Variants of a nanobody directed at a UspA domain-containing protein

The target was a UspA domain-containing protein from Actinomycetes.

Target sequence: MSVAVAVTDSPEGRTALDSAAAEARALDTGLLLINLTLHDLTDDEIPRDLEVTLINRSGRGDRDPVAAVIDELHDHAEVGRLVLGVRSRSRVGKVLLGSVAQRLILRSPVPVLTVRVNRSGA

Starting nanobody, numbered sequentially along the chain: EVQLVESGGGVVQPGGSLRLSCAASGFTISYYYMYWYRQAAGIERELIATIALLGRTDYVDSVKGRFTISRDNSENTMYLQMNSLRAEDTGLYYCARRHLANPNTLYWGQGTLVTVSS

All structures, and all judgments of whether an edit strengthened, weakened or maintained binding, were computed rather than measured.

The first mutant carried Y31N in CDR1, where the binder's tyrosine lay against target L54 and I55 and shared a backbone-to-backbone hydrogen bond with L54. It came out far ahead in the prediction and became the template, the design on which further edits were made and against which they were judged. Asparagine kept the same contacts, while binder R98 lost its salt bridge to target E51. These contacts did not explain the gain, although a small polar side chain may suit this backbone pairing better than a bulky ring.

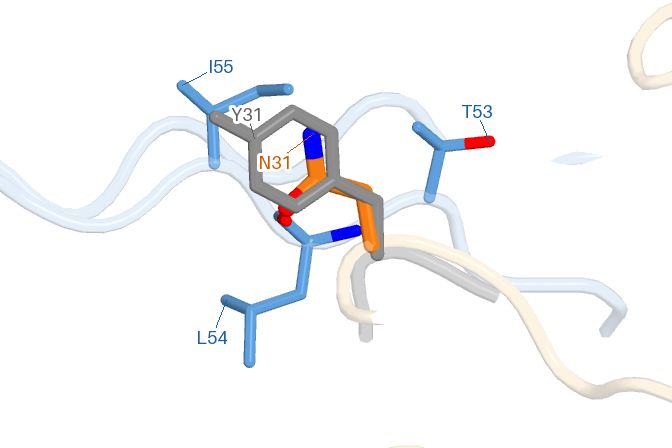
Y31N beside target T53, L54 and I55, with the old side chain in gray, the new one in orange and target residues in blue. These views use one predicted model apiece and draw its polar contacts as dashes; a bond that most other predictions lack is treated as absent in the text.

N31I was next combined with A101S in CDR3. Binder N31 paired with the target strand at L54, while A101 touched target E78 and made a backbone hydrogen bond to T29. The prediction put this mutant far behind the template. No reliable binding arrangement emerged, and the loss could not be assigned to either the branched isoleucine or the added hydroxyl of serine.

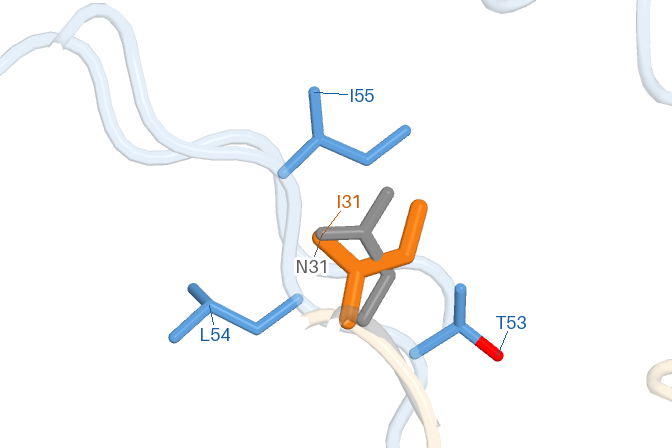
N31I with target residues T53, L54 and I55.

L54K and L100F replaced two binder leucines. L54, in CDR2, rested on target T42, D43 and I46. L100, in CDR3, sat among target S2, G30, L31 and E78, its backbone hydrogen-bonded to that of G30. The pair came out far behind and could not be placed on the target with confidence. A charge beside nonpolar I46 or a large ring at position 100 could each have been responsible.

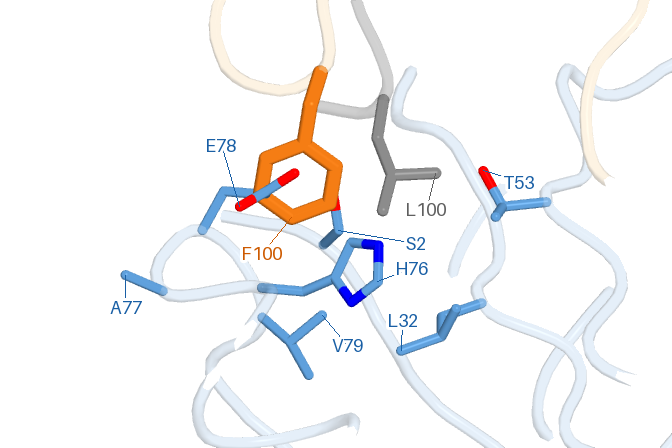
L100F laid onto the template's pose, near target S2, L32, H76 and E78.

L100I alone altered the leucine lying against target G30 and L31. This mutant fell far behind in the prediction, with no dependable model of the complex. Isoleucine matches leucine in size and is similarly hydrophobic but branches closer to the backbone, which suggested that the site was sensitive to side-chain shape.

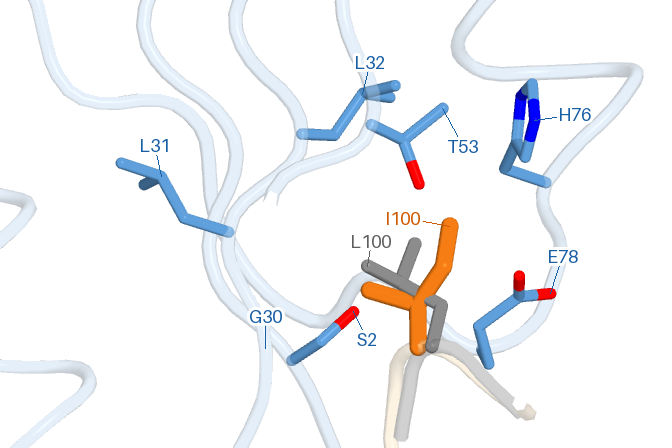
L100I among target S2, G30, L31 and E78.

Another CDR3 mutant joined L100V to A101K, changing the adjacent residues that hydrogen-bonded to target G30 and T29. It finished far behind the template, and its position on the target was uncertain. Lysine might in principle have paired with target E78, but any such benefit was evidently insufficient alongside the shorter valine.

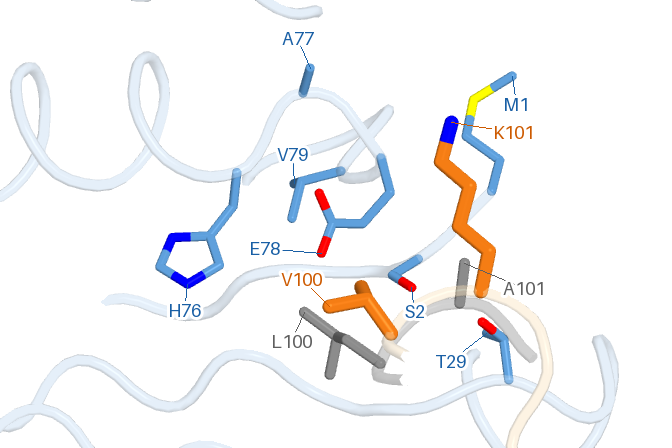
L100V and A101K superimposed on the template's pose, with target S2, T29 and E78.

N31I and A101K were then made together, one at the contact with target L54 and I55 and the other beside target T29 and E78. The mutant came out far behind, without a credible bound structure. Binder L100 was intact here, so at least one of these edits appeared harmful even with the leucine in place.

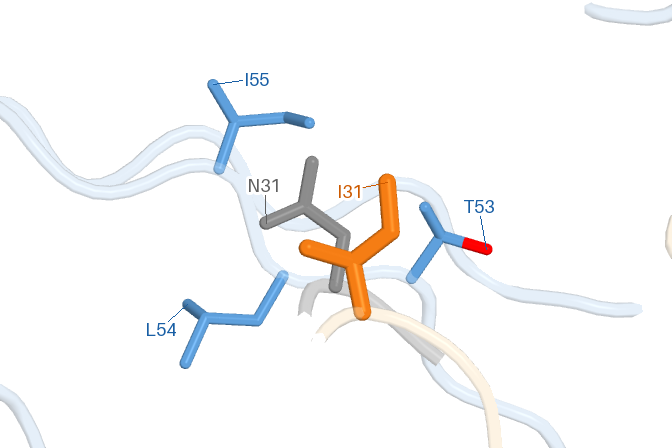
The N31I edit next to the target strand from T53 to I55.

L100I with A101D changed the binder residues that both touched target E78. In the prediction this combination landed far behind, and its contacts could not be established. L100I had already produced such a loss by itself. Aspartate may also have been repelled by E78, but its effect could not be separated.

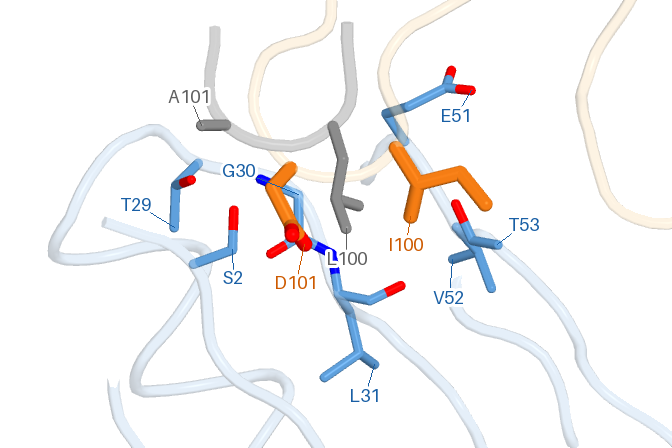
L100I and A101D overlaid on the template's pose, near target S2, T29, G30 and L31.

N31F was paired with R98K in CDR3. The asparagine lay along target L54 and I55, and the arginine leaned on target E51. The result was far behind the template. Both new residues nevertheless kept the old contacts, including the backbone hydrogen bond at position 31, and binder Y33 gained a contact with E51. The contacts offered no explanation, though an aromatic ring at position 31 had also fared poorly in the starting design.

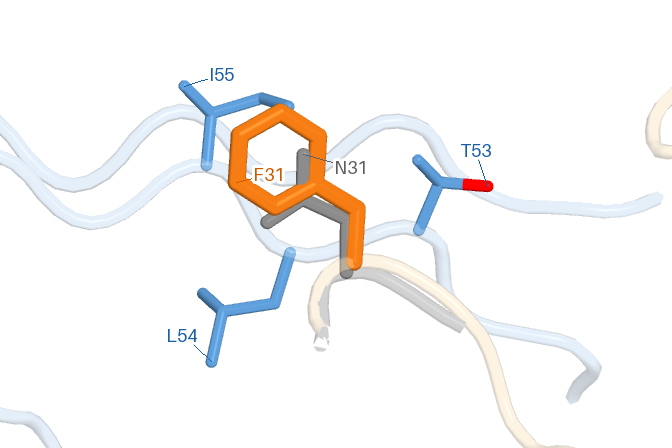
N31F alongside target T53, L54 and I55.

L100S put a small polar residue where leucine had nestled against target S2, G30, L31 and E78. It came out far behind in the prediction, and no trustworthy pose was found. Serine could in principle make the same backbone hydrogen bond to G30, so the missing nonpolar bulk was the likelier cause.

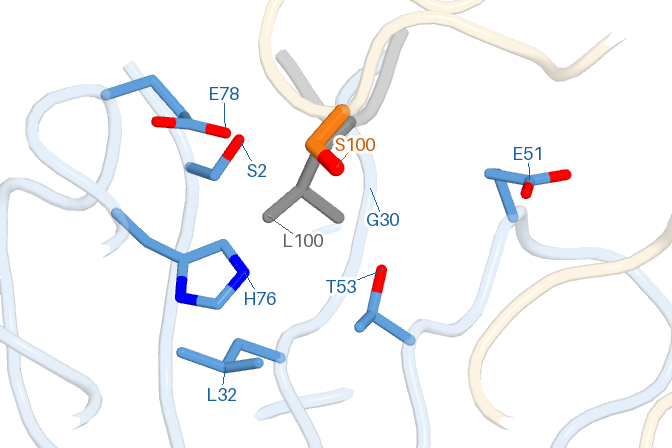
L100S placed on the template's pose, with target S2, G30, L32 and E78.

A101G removed the methyl group from the binder residue that contacted target E78 and T29. The prediction placed this mutant about level with the template, and the edit was not carried forward. Glycine lost the E78 contact but preserved the backbone hydrogen bond to T29, implying that the methyl group contributed little.

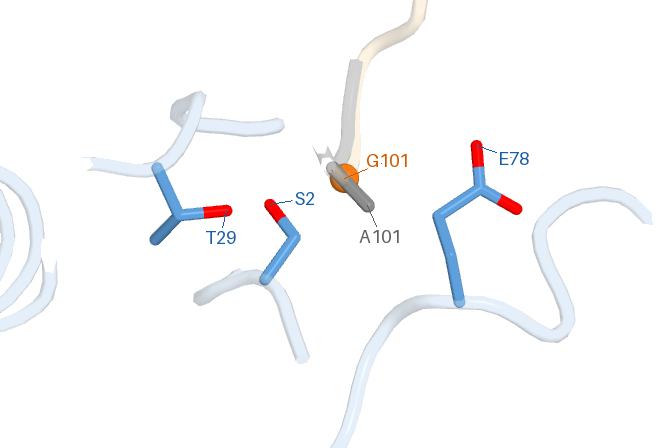
A101G near target S2, T29 and E78.

In CDR2, L53W and L54T were introduced together. Binder L53 had covered the hydrophobic target residues I46, V52 and L54, while binder L54 met target T42, D43 and I46. This mutant ended far behind and lacked a well-defined binding mode. Tryptophan may have been too large for the patch, or threonine too short and polar to cover its share.

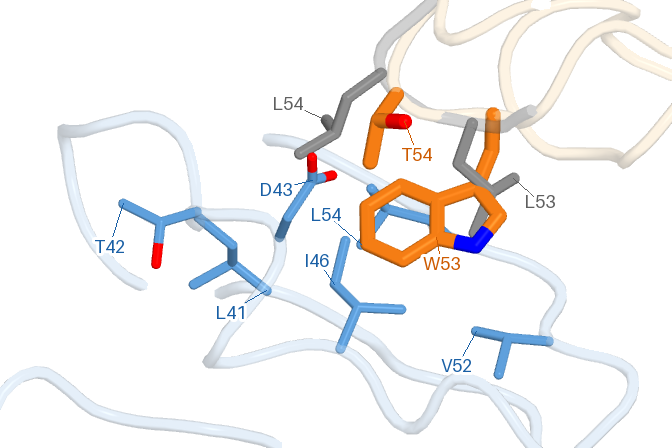
L53W and L54T laid onto the template's pose, facing target T42, D43, I46, V52 and L54.

L100V on its own shortened the binder side chain beside target G30 and L31. It came out far behind the template, with no convincing placement on the target. Valine is both smaller than leucine and branched nearer the backbone. Together with the isoleucine and serine mutants, it pointed to a need for leucine's particular reach and shape.

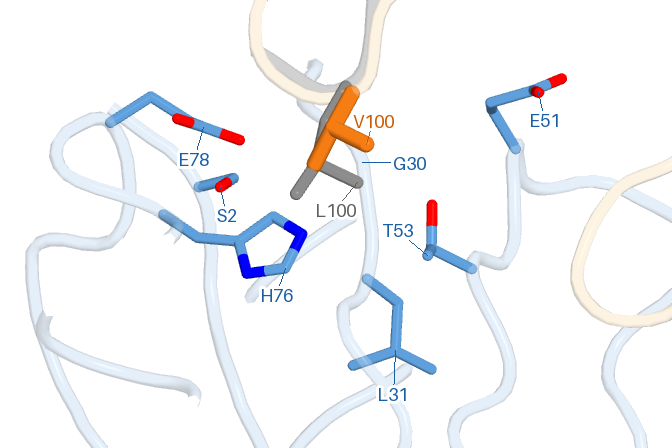
L100V surrounded by target S2, G30, L31 and E78.

Y32H changed a CDR1 tyrosine that, in the template, lay against target T53 and hydrogen-bonded to target H76. This mutant came out ahead in the prediction and became the new template, carrying Y31N with it. Histidine gave up the bond to H76 but stayed against T53 and formed a hydrogen bond to it. The smaller ring probably placed a polar atom more favorably against the strand already engaged by binder N31. Binder L100 also gained a contact with target E51.

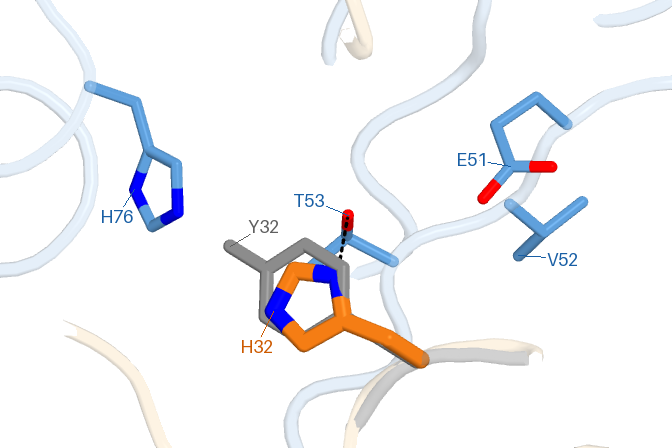
Y32H with target E51, V52, T53 and H76.

H32Q and Y35D then replaced the histidine bonded to target T53 and a binder tyrosine that only grazed target E51. The double mutant dropped far behind, and its bound structure was too uncertain to interpret. Glutamine may have failed to reproduce the ring's fit, or aspartate may have brought an unfavorable negative charge toward E51.

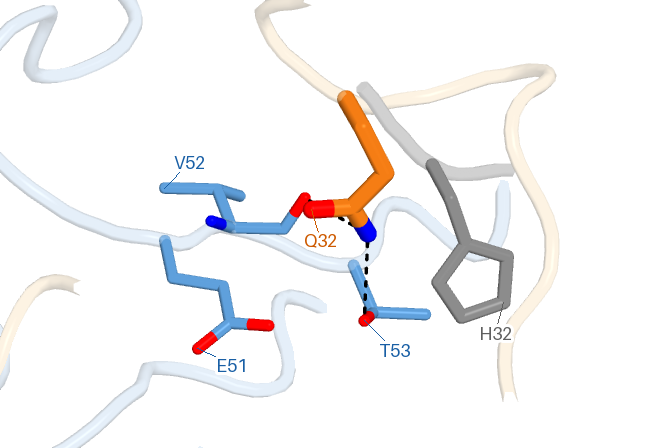
H32Q opposite target E51, V52 and T53.

L54I and R98H altered the binder leucine on target T42, D43 and I46 and the arginine against target E51. The prediction left this mutant far behind the template, with no settled position on the target. Changed branching in CDR2 and the loss of arginine's length and charge were both plausible causes, and neither was tested alone.

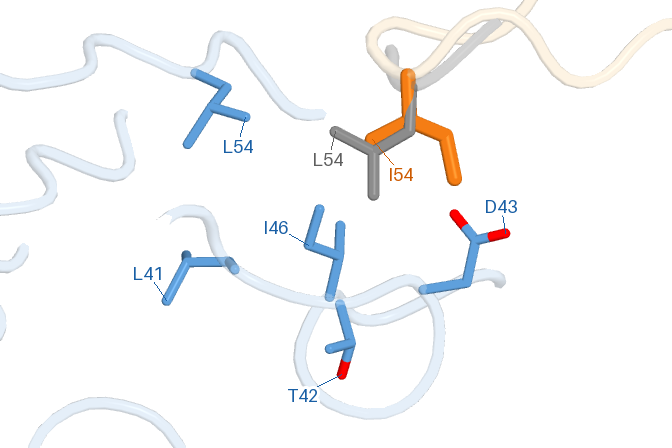
Binder L54I superimposed on the template's pose, near target L41, T42, D43 and I46.

Y33V in CDR1 was combined with N104K in CDR3. The tyrosine rested on target V52, whereas the asparagine had no consistent contact with the target. This mutant came out ahead, and both edits entered the template. Binder K104 formed a salt bridge with target D28, V33 only brushed target E51 and V52, and binder L100 lost its contact with E51. The new charge pair, on the target loop already held by CDR3, was a plausible source of the gain, but removal of the bulky tyrosine could also have contributed.

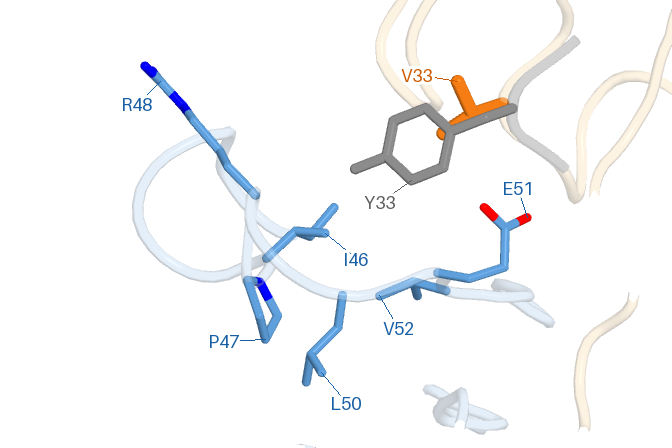
Y33V near target I46, R48, E51 and V52.

N31Y with A101H placed rings at the binder positions that hydrogen-bonded to target L54 and T29, respectively. It came out far behind in the prediction. Both hydrogen bonds survived, H101 still touched target E78, and Y31 added a contact with target I55, so no lost contact accounted for the result. The first mutant had favored asparagine over tyrosine, making N31Y a likely contributor, although histidine could have added to the cost.

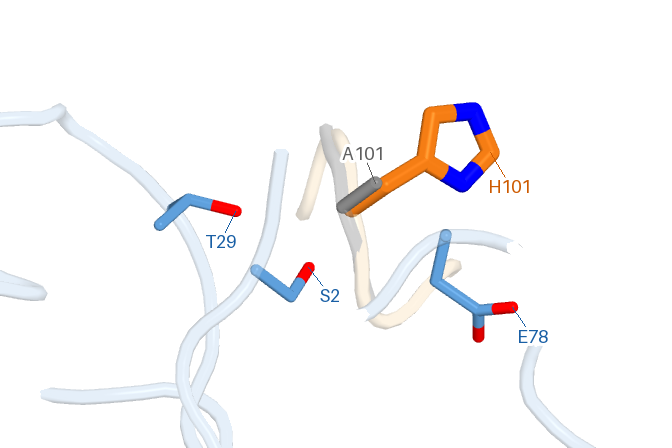
A101H beside target S2, T29 and E78.

N31W and L100N changed the binder residues whose backbones paired with target L54 and G30. The mutant trailed far behind the template and yielded no reliable complex. This agreed with the earlier results for a large ring at position 31 and a polar residue at position 100, without showing which mattered more.

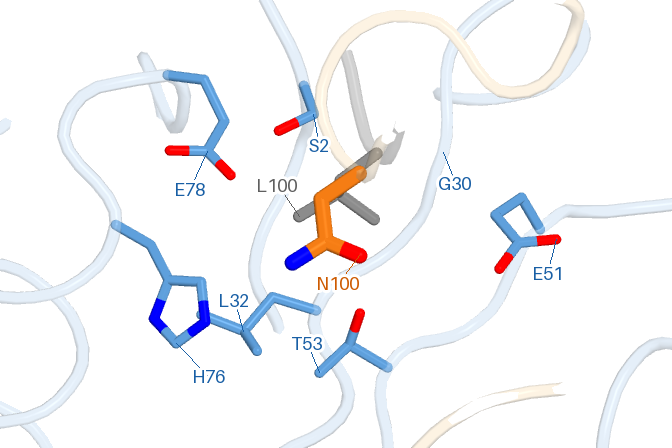
L100N overlaid on the template's pose, among target S2, G30, L32 and E78.

T105K added a positive charge at a CDR3 position with no persistent target contact. It came out roughly even with the template in the prediction and was not retained. The lysine likewise found no steady partner, suggesting that extra positive charge was of little use without an acidic residue in reach.

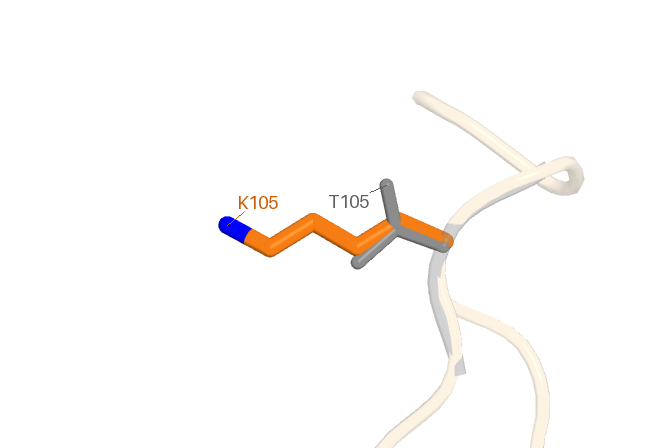
T105K, with no target residue close enough to be drawn.

The best design overall carried Y31N, Y32H, Y33V and N104K. It came out far ahead of the starting nanobody in the prediction, and its interface was modelled with confidence.

Final sequence: EVQLVESGGGVVQPGGSLRLSCAASGFTISNHVMYWYRQAAGIERELIATIALLGRTDYVDSVKGRFTISRDNSENTMYLQMNSLRAEDTGLYYCARRHLANPKTLYWGQGTLVTVSS

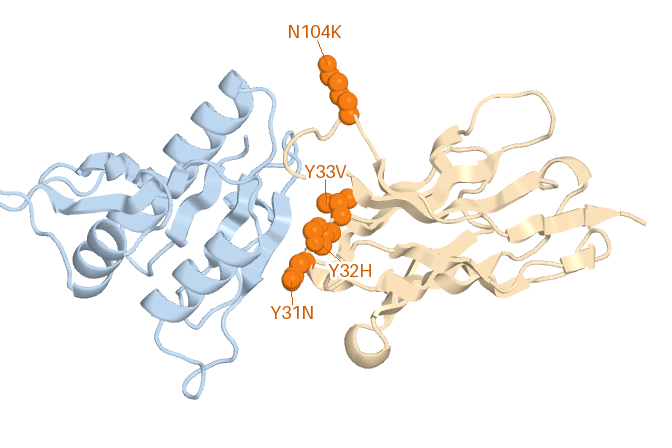
The final complex, with the target in pale blue, the binder in pale orange and the side chains that differ from the start as orange spheres.

Taken together, the predictions favored a binder that engaged both the target strand around V52 to L54 and the target loop from D28 to G30. In CDR1, they preferred a small polar asparagine at position 31, paired by its backbone with target L54, and a histidine at 32, hydrogen-bonded to target T53. In CDR2, leucines at 53 and 54 covered the hydrophobic surface around target I46, although they were only changed in double mutants. The unvaried binder R56 formed a salt bridge with target D43 while lying near the like charge of target R48.

In CDR3, the clearest preference was for leucine at 100, with a small alanine or glycine at 101, while binder R98 and P103 lay against target E51. Lysine at 104, within reach of target D28, was favored in combination with valine at 33. The predictions argued against isoleucine, valine or serine at 100 and tyrosine at 31. Less directly, because the evidence came from paired edits, they also discouraged other bulky hydrophobic residues at 31, side chains larger than alanine at 101, and replacement of the CDR2 leucines, Y35 or R98.